Designing a minibinder for an Aspergillus EthD domain-containing protein

How can a small helical protein grip a surface that is partly greasy and partly charged? The site on this Aspergillus EthD domain-containing protein sets hydrophobic side chains from helices and strands among lysines and glutamates. A binder has to cover the former while leaving the latter with water or a polar partner.

Target sequence: MTVNATVLYPKDAAFDLKYYFSNHMTLAVERWSLHGLKDWRVVQFTSSDAPFVVGAMFTWDSMNGLTEACKVEDSKAIFEDVPNFSDQEPIILYGDVVETWQRSI

Starting binder, 84 residues: MDDPDLENLTPEELEEFIEELIEELQEYSANGGSPEIRARFRRAKRTAERVLPFLKERAERENSPEVRALYYIFLMLYAIMESQ

Co-folded model of the target and the binder:
Amino acid sequence: MTVNATVLYPKDAAFDLKYYFSNHMTLAVERWSLHGLKDWRVVQFTSSDAPFVVGAMFTWDSMNGLTEACKVEDSKAIFEDVPNFSDQEPIILYGDVVETWQRSI
Amino acid sequence: MDDPDLENLTPEELEEFIEELIEELQEYSANGGSPEIRARFRRAKRTAERVLPFLKERAERENSPEVRALYYIFLMLYAIMESQ
């Protein structure tokens, strides 16, 4: 069972994408890849009415892996890093991946 | 963790509670057929549900990166518990 975490930063957040990719995501991959982080995608929203400026989507191999990732040793530093790239708190949504489709290449 | 002061948990107490929730989730995942383990899991989930709004408000009020980080971890754990 594959799990998705979607992290959404409010539209008025001063968001530092360079720091986010160079520092925050490096740390997150380092810690969470040990516990089944499969992939991620980051979207910078361009719609003028969007309530969010950035969305990050993380896919996990299992609920067991995500549970292991919750350990303070693995996640506390990741979440403490948020003020270094965003001046506003994200909204975080978790859910099961119930269906996918991918074009063959 | 019968009837703790949910509004005033220290960061250390919150970390201990997180560890307890992780253990309850892992036990439930391994042995969820046991009535005792299921009852403990439901109690842990209800306690977590009660803590979340206090922890959210506290994270906002204190503007503490540490408390906010613990809130996000707790939110992640609760989402996993809801998915069970």

The binder meets the site mainly through its first and third helices. Each variant is made from, and compared with, the working design, meaning the best so far. All structures and binding outcomes here are computer predictions, not measurements.

1. The binder's Gln26 hydrogen bonds to the target's Glu68. What comes of changing glutamine 26 to leucine? Result: Predicted affinity holds steady, and the working design stays. Leu26 rests against the target's Thr67, perhaps making up for the lost bond.

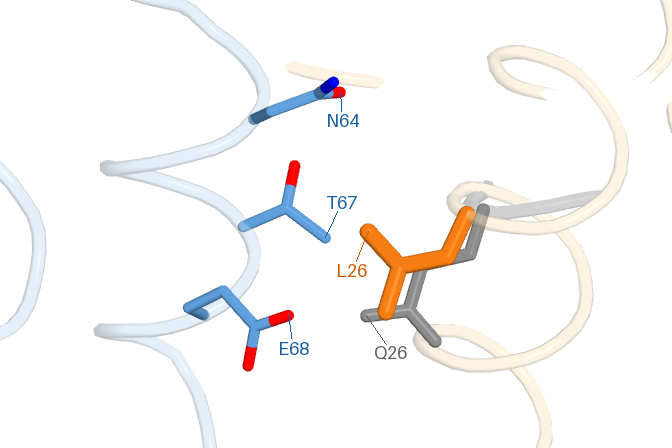
Glutamine 26 to leucine near target Asn64, Thr67 and Glu68, with the old side chain gray, the new one orange and target residues blue. Only one of the repeated predictions is pictured each time, with dashes for its possible hydrogen bonds; the text goes by what most predictions agree on, which may be fewer bonds.

2. In the third helix, the binder's Ala79 lies against the target's Tyr94. How does alanine 79 to lysine fare? Result: Predicted affinity rises, and this becomes the working design. Lys79 only grazes the target's Ile92 and Tyr94, while contacts elsewhere are both gained and lost, so the cause is unclear.

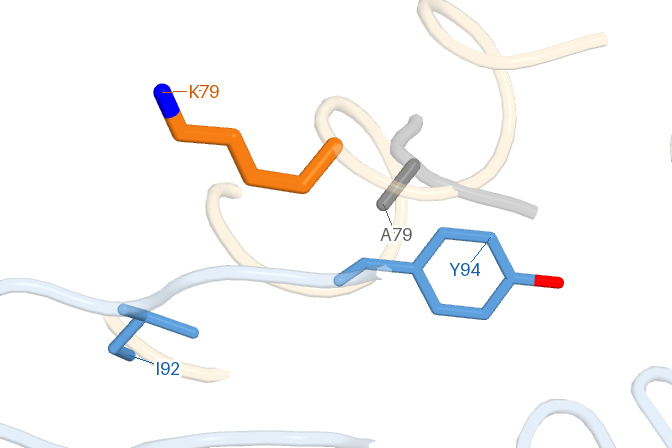
Alanine 79 to lysine, beside target Ile92 and Tyr94.

3. The binder's Glu15 touches target Val72 and forms a salt bridge with Lys76, its Arg68 pairs with target Glu89, and its Ala69 sits against target Lys76, Phe79 and Glu80. What follows from glutamate 15 to isoleucine, arginine 68 to lysine and alanine 69 to tyrosine? Result: Predicted affinity falls sharply. Both salt bridges go, as does one between binder Glu66 and target Lys76. Tyr69 keeps alanine's neighbors and may crowd them, but no substitution can be singled out.

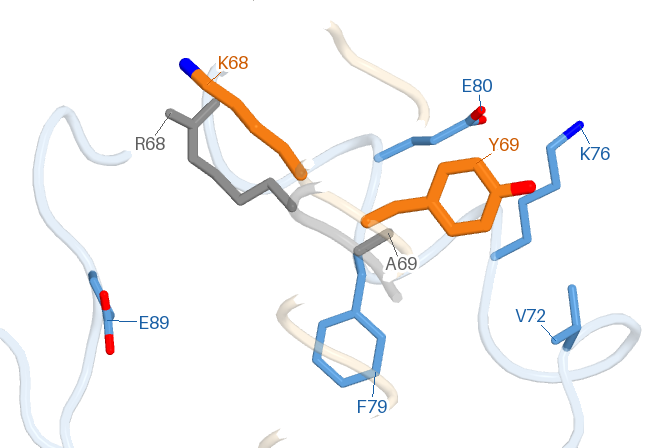
Alanine 69 to tyrosine and arginine 68 to lysine, with target Lys76, Phe79, Glu80 and Glu89.

4. The binder's Tyr71 has no lasting contact with the target. Does tyrosine 71 to arginine matter? Result: The substitution is computed to be unfavorable, although Arg71 forms a salt bridge with target Glu89. Binder Arg68 already pairs with that glutamate, so another positive charge nearby may be redundant or repulsive.

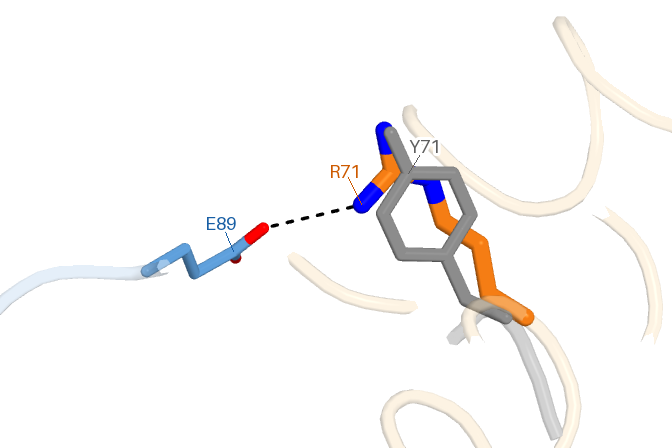
Tyrosine 71 to arginine, near target Glu89.

5. The binder's Met76 nestles among the target's Ala5, Cys70, Ile92 and Tyr94. What does methionine 76 to phenylalanine do here? Result: Predicted affinity falls. Phe76 reaches the target's Phe79 but leaves Tyr94. A rigid ring probably fits this hydrophobic patch less well than a flexible chain.

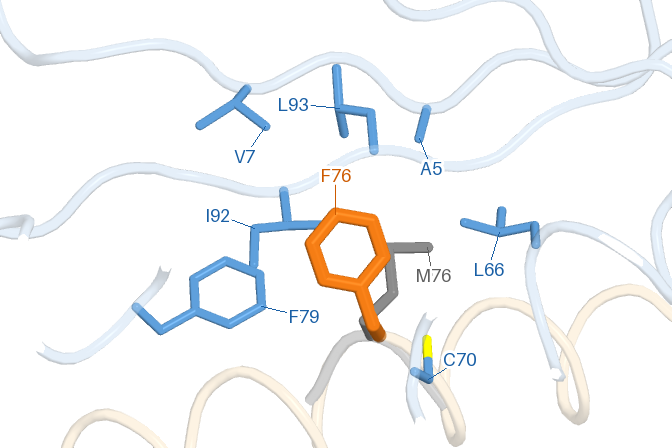
Methionine 76 to phenylalanine, among target Ala5, Cys70, Phe79 and Ile92.

6. Next door, the binder's Leu77 touches the target's Cys70. What is the effect of leucine 77 to proline? Result: It is computed to be strongly unfavorable. Pro77 loses the contact, and the binder's Ile18 and Ile22 lose packing too. Proline cannot donate a backbone hydrogen bond, so it likely distorts the third helix.

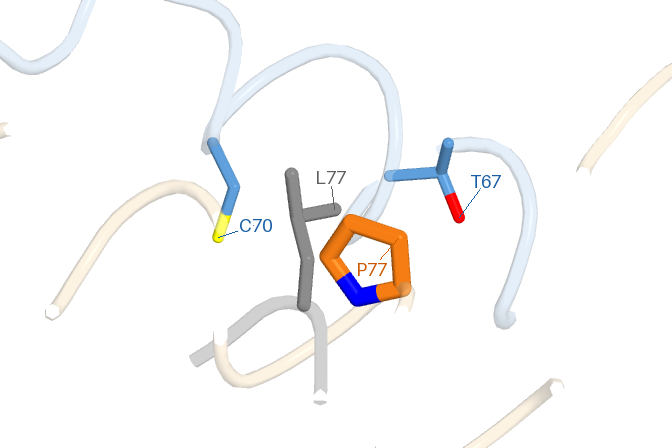
Leucine 77 to proline, near target Thr67 and Cys70.

7. The binder's Gln26 now just brushes target Thr67 and Glu68, its Glu60 lies near the like-charged target Glu89, and its Leu77 meets target Cys70. What about glutamine 26 to histidine, glutamate 60 to histidine and leucine 77 to valine? Result: Predicted affinity drops. Yet His26 hydrogen bonds to Glu68, His60 does so to Glu89, and Val77 still touches Cys70. These contacts do not explain the decline.

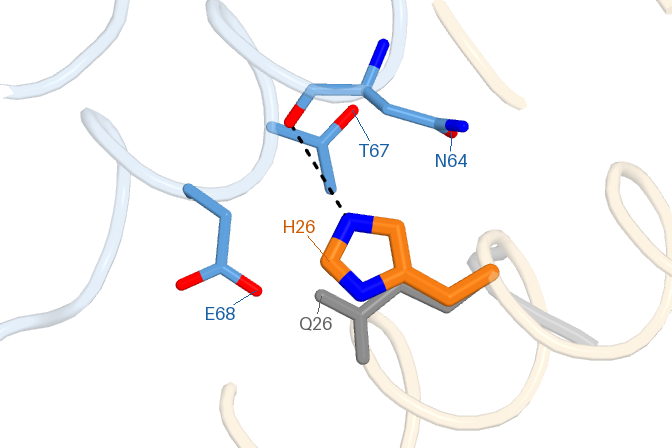
Glutamine 26 to histidine, with target Asn64, Thr67 and Glu68.

8. The binder's Leu25 covers target Met63 and Thr67, its Arg68 pairs with target Glu89, and its Lys79 skims target Ile92 and Tyr94. Where do leucine 25 to isoleucine, arginine 68 to serine and lysine 79 to glutamine lead? Result: Predicted affinity rises, and all three enter the working design. Ile25 keeps the same partners, and Ser68 gives up the salt bridge. Gln79 lies against Tyr94 and hydrogen bonds to the backbone of Ile92 and Tyr94. An amide suits exposed strand backbone, which may explain the gain, though its share is not isolated.

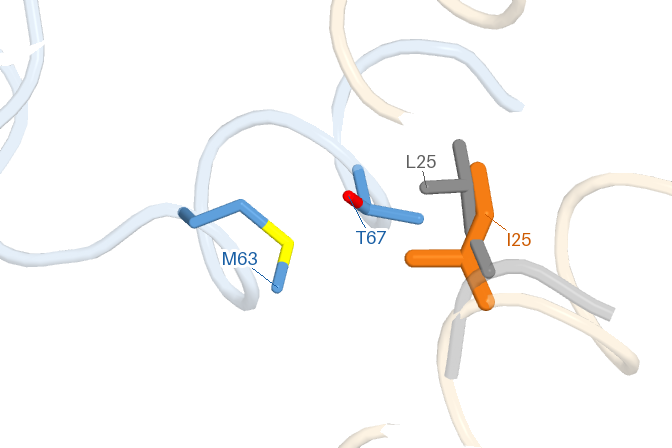
Leucine 25 to isoleucine, against target Met63 and Thr67.

9. The binder's Ile73 sits among target Cys70, Ser75, Lys76 and Phe79, its Leu75 grazes target Ile92, and its Ser83 touches target Tyr94. How do isoleucine 73 to glycine, leucine 75 to methionine and serine 83 to threonine fare? Result: Predicted affinity falls steeply. Gly73 and Thr83 make only faint contact, and Met75 none that lasts. Glycine is a plausible culprit, since it leaves a hydrophobic gap and loosens a helix.

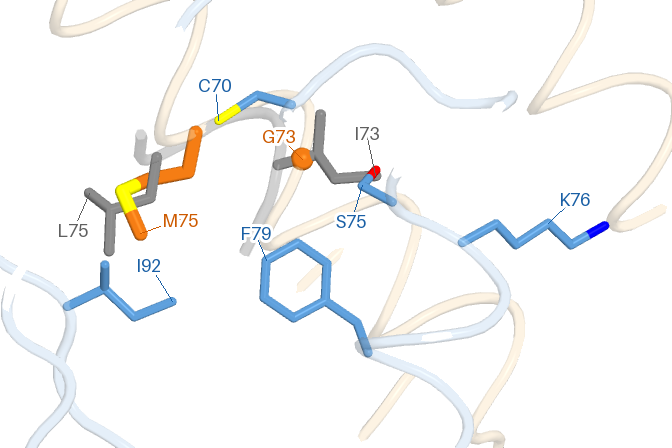
Isoleucine 73 to glycine and leucine 75 to methionine, with target Cys70, Ser75, Lys76, Phe79 and Ile92.

10. Beside Ile73, the binder's Tyr72 lies across target Phe79, Glu89, Pro90 and Ile92, while its Met76 touches target Cys70 and Tyr94. What happens with tyrosine 72 to tryptophan, isoleucine 73 to arginine and methionine 76 to phenylalanine? Result: The combination is computed to be highly unfavorable. The binder can no longer be placed reliably, so its contacts are unknown. Extra bulk and charge may overwhelm the center of the interface.

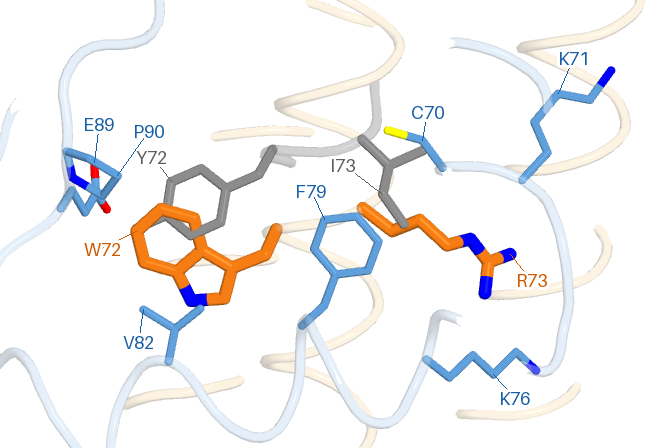
Tyrosine 72 to tryptophan and isoleucine 73 to arginine, near target Cys70, Lys76, Phe79 and Pro90.

11. The binder's Ala69, Tyr72 and Ile73 all touch the target's Phe79. What of alanine 69 to valine, tyrosine 72 to aspartate and isoleucine 73 to methionine? Result: There is a large fall in predicted affinity. Asp72 leaves target Phe79 and Pro90 and brings a negative charge near Glu89. Val69 and Met73 both lose target Lys76, and Met73 also loses Cys70. Poorer packing and repulsion may both contribute.

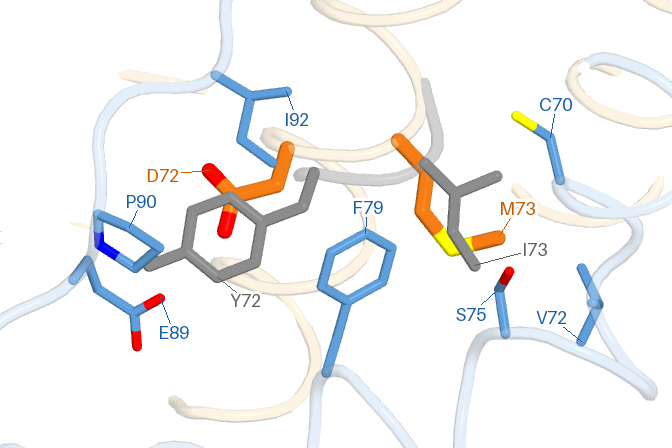
Isoleucine 73 to methionine and tyrosine 72 to aspartate, with target Cys70, Phe79, Glu89 and Pro90.

12. The binder's Tyr71 still has no regular target partner, but position 68 is now serine. How does tyrosine 71 to arginine do in this setting? Result: Predicted affinity is essentially unchanged, and the substitution is not kept. Arg71 again pairs with target Glu89. The absence of binder Arg68 may remove the earlier penalty, but the salt bridge brings no evident benefit.

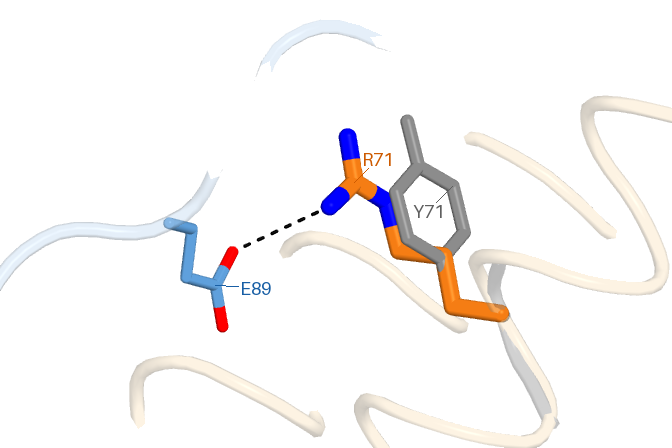
Tyrosine 71 to arginine, beside target Glu89.

13. The binder's Ile22 meets target Thr67, Cys70 and Lys71, its Glu60 is near target Glu89, and its Ile73 bridges target Cys70 and Phe79. What comes of isoleucine 22 to threonine, glutamate 60 to aspartate and isoleucine 73 to glutamate? Result: Predicted affinity plunges. Thr22 hardly reaches the target, Asp60 is out of contact, and Glu73 trades Phe79 for a hydrogen bond to the backbone of target Val72. Polar groups probably replace the isoleucines' hydrophobic packing poorly.

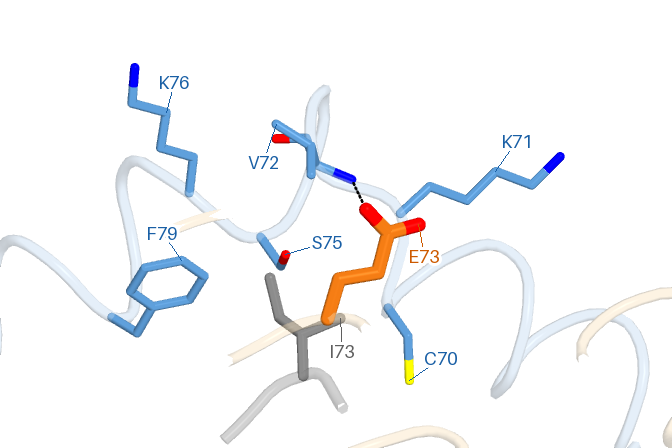
Isoleucine 73 to glutamate, among target Cys70, Lys71, Val72 and Phe79.

14. The binder's Glu60 lies near target Glu89, its Met76 touches target Cys70 and Tyr94, and its Ser83 also meets Tyr94. What do glutamate 60 to arginine, methionine 76 to leucine and serine 83 to alanine do together? Result: Predicted affinity stays level, so the working design stands. Leu76 and Ala83 keep the same partners, which suggests that similar sizes are tolerated. Arg60 finds no lasting partner.

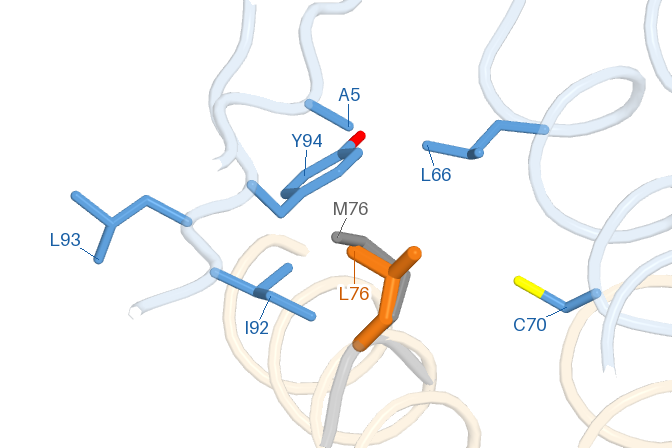
Methionine 76 to leucine, with target Ala5, Cys70, Ile92 and Tyr94.

15. The binder's Ile25 covers target Met63 and Thr67, its Glu66 pairs with target Lys76, and its Gln79 bonds to the target's strand backbone. How do isoleucine 25 to leucine, glutamate 66 to arginine and glutamine 79 to arginine turn out? Result: The set is computed to be very unfavorable. Leu25 loses contact, Arg66 faces the like-charged Lys76, and Arg79 keeps a backbone hydrogen bond to target Tyr94 but not Ile92. Leucine served at 25 earlier, so the charge reversal is a likelier cause, though not isolated.

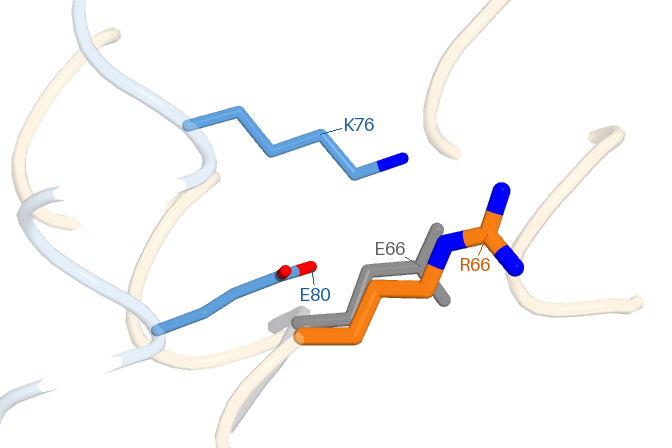
Glutamate 66 to arginine, near target Lys76 and Glu80.

16. The binder's Leu75 only skims the target's Ile92. What does leucine 75 to methionine do alone? Result: Predicted affinity hardly moves, and the leucine stays. Met75 makes no persistent contact, so this position seems peripheral. The loss in variant 9 therefore probably traces to position 73, position 83 or both.

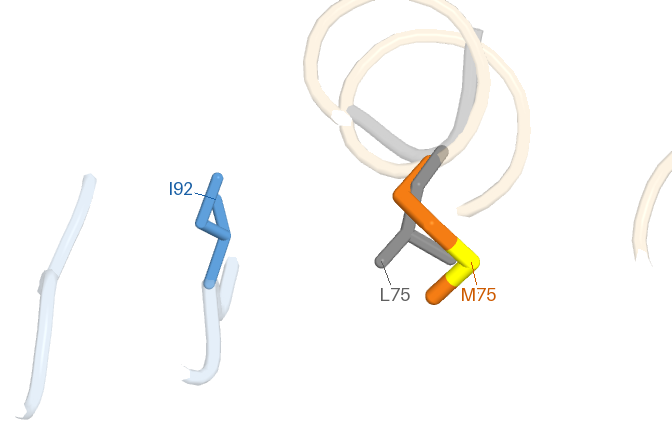
Leucine 75 to methionine, near target Ile92.

17. The binder's Ile18 touches target Val72, its Gln26 bonds to target Glu68, and its Pro65 rests against target Glu80 and Pro83. What follows from isoleucine 18 to valine, glutamine 26 to leucine and proline 65 to glutamate? Result: Predicted affinity falls a long way. Val18 retains Val72 and Leu26 meets target Asn64, Thr67 and Glu68, but Glu65 makes only slight contact. Leu26 was neutral in variant 1, so suspicion falls on the other two, particularly an acid placed near Glu80.

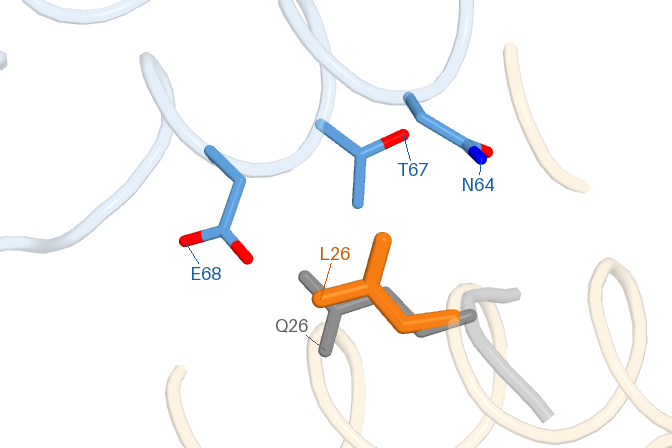
Glutamine 26 to leucine, with target Asn64, Thr67 and Glu68.

The best design overall is variant 8, which differs from the start at Ile25, Ser68 and Gln79. Its predicted affinity is higher than the starting binder's, and its interface is modelled with confidence.

Final binder sequence: MDDPDLENLTPEELEEFIEELIEEIQEYSANGGSPEIRARFRRAKRTAERVLPFLKERAERENSPEVSALYYIFLMLYQIMESQ

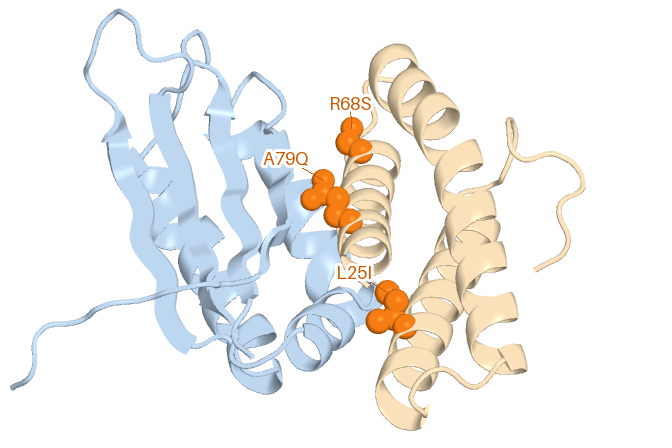
The final complex, with the target pale blue, the binder pale orange and side chains that differ from the start as orange spheres.

What does this target want? The predictions favor a hydrophobic center on the binder's third helix: aromatic Tyr72 over target Phe79, Pro90 and Ile92, Ile73 between target Cys70 and Phe79, methionine or possibly leucine at 76, and Leu77 against target Cys70. The binder's Ile18, Ile22, Ile25 and Ile80 extend the nonpolar cover across target Val72, Thr67 and Met63.

Around that center, they favor glutamine at binder position 79 for the target's strand backbone, compact Pro65 and Ala69, and Glu15 and Glu66 facing target Lys76. Much of this evidence comes from combined substitutions, so individual preferences remain tentative. Binder positions 26 and 75 tolerate some change, and a salt bridge to target Glu89 appears dispensable. The predictions argue against proline at 77, phenylalanine at 76, glycine or charged residues at 73, aspartate at 72 and a positive charge opposite the target's Lys76.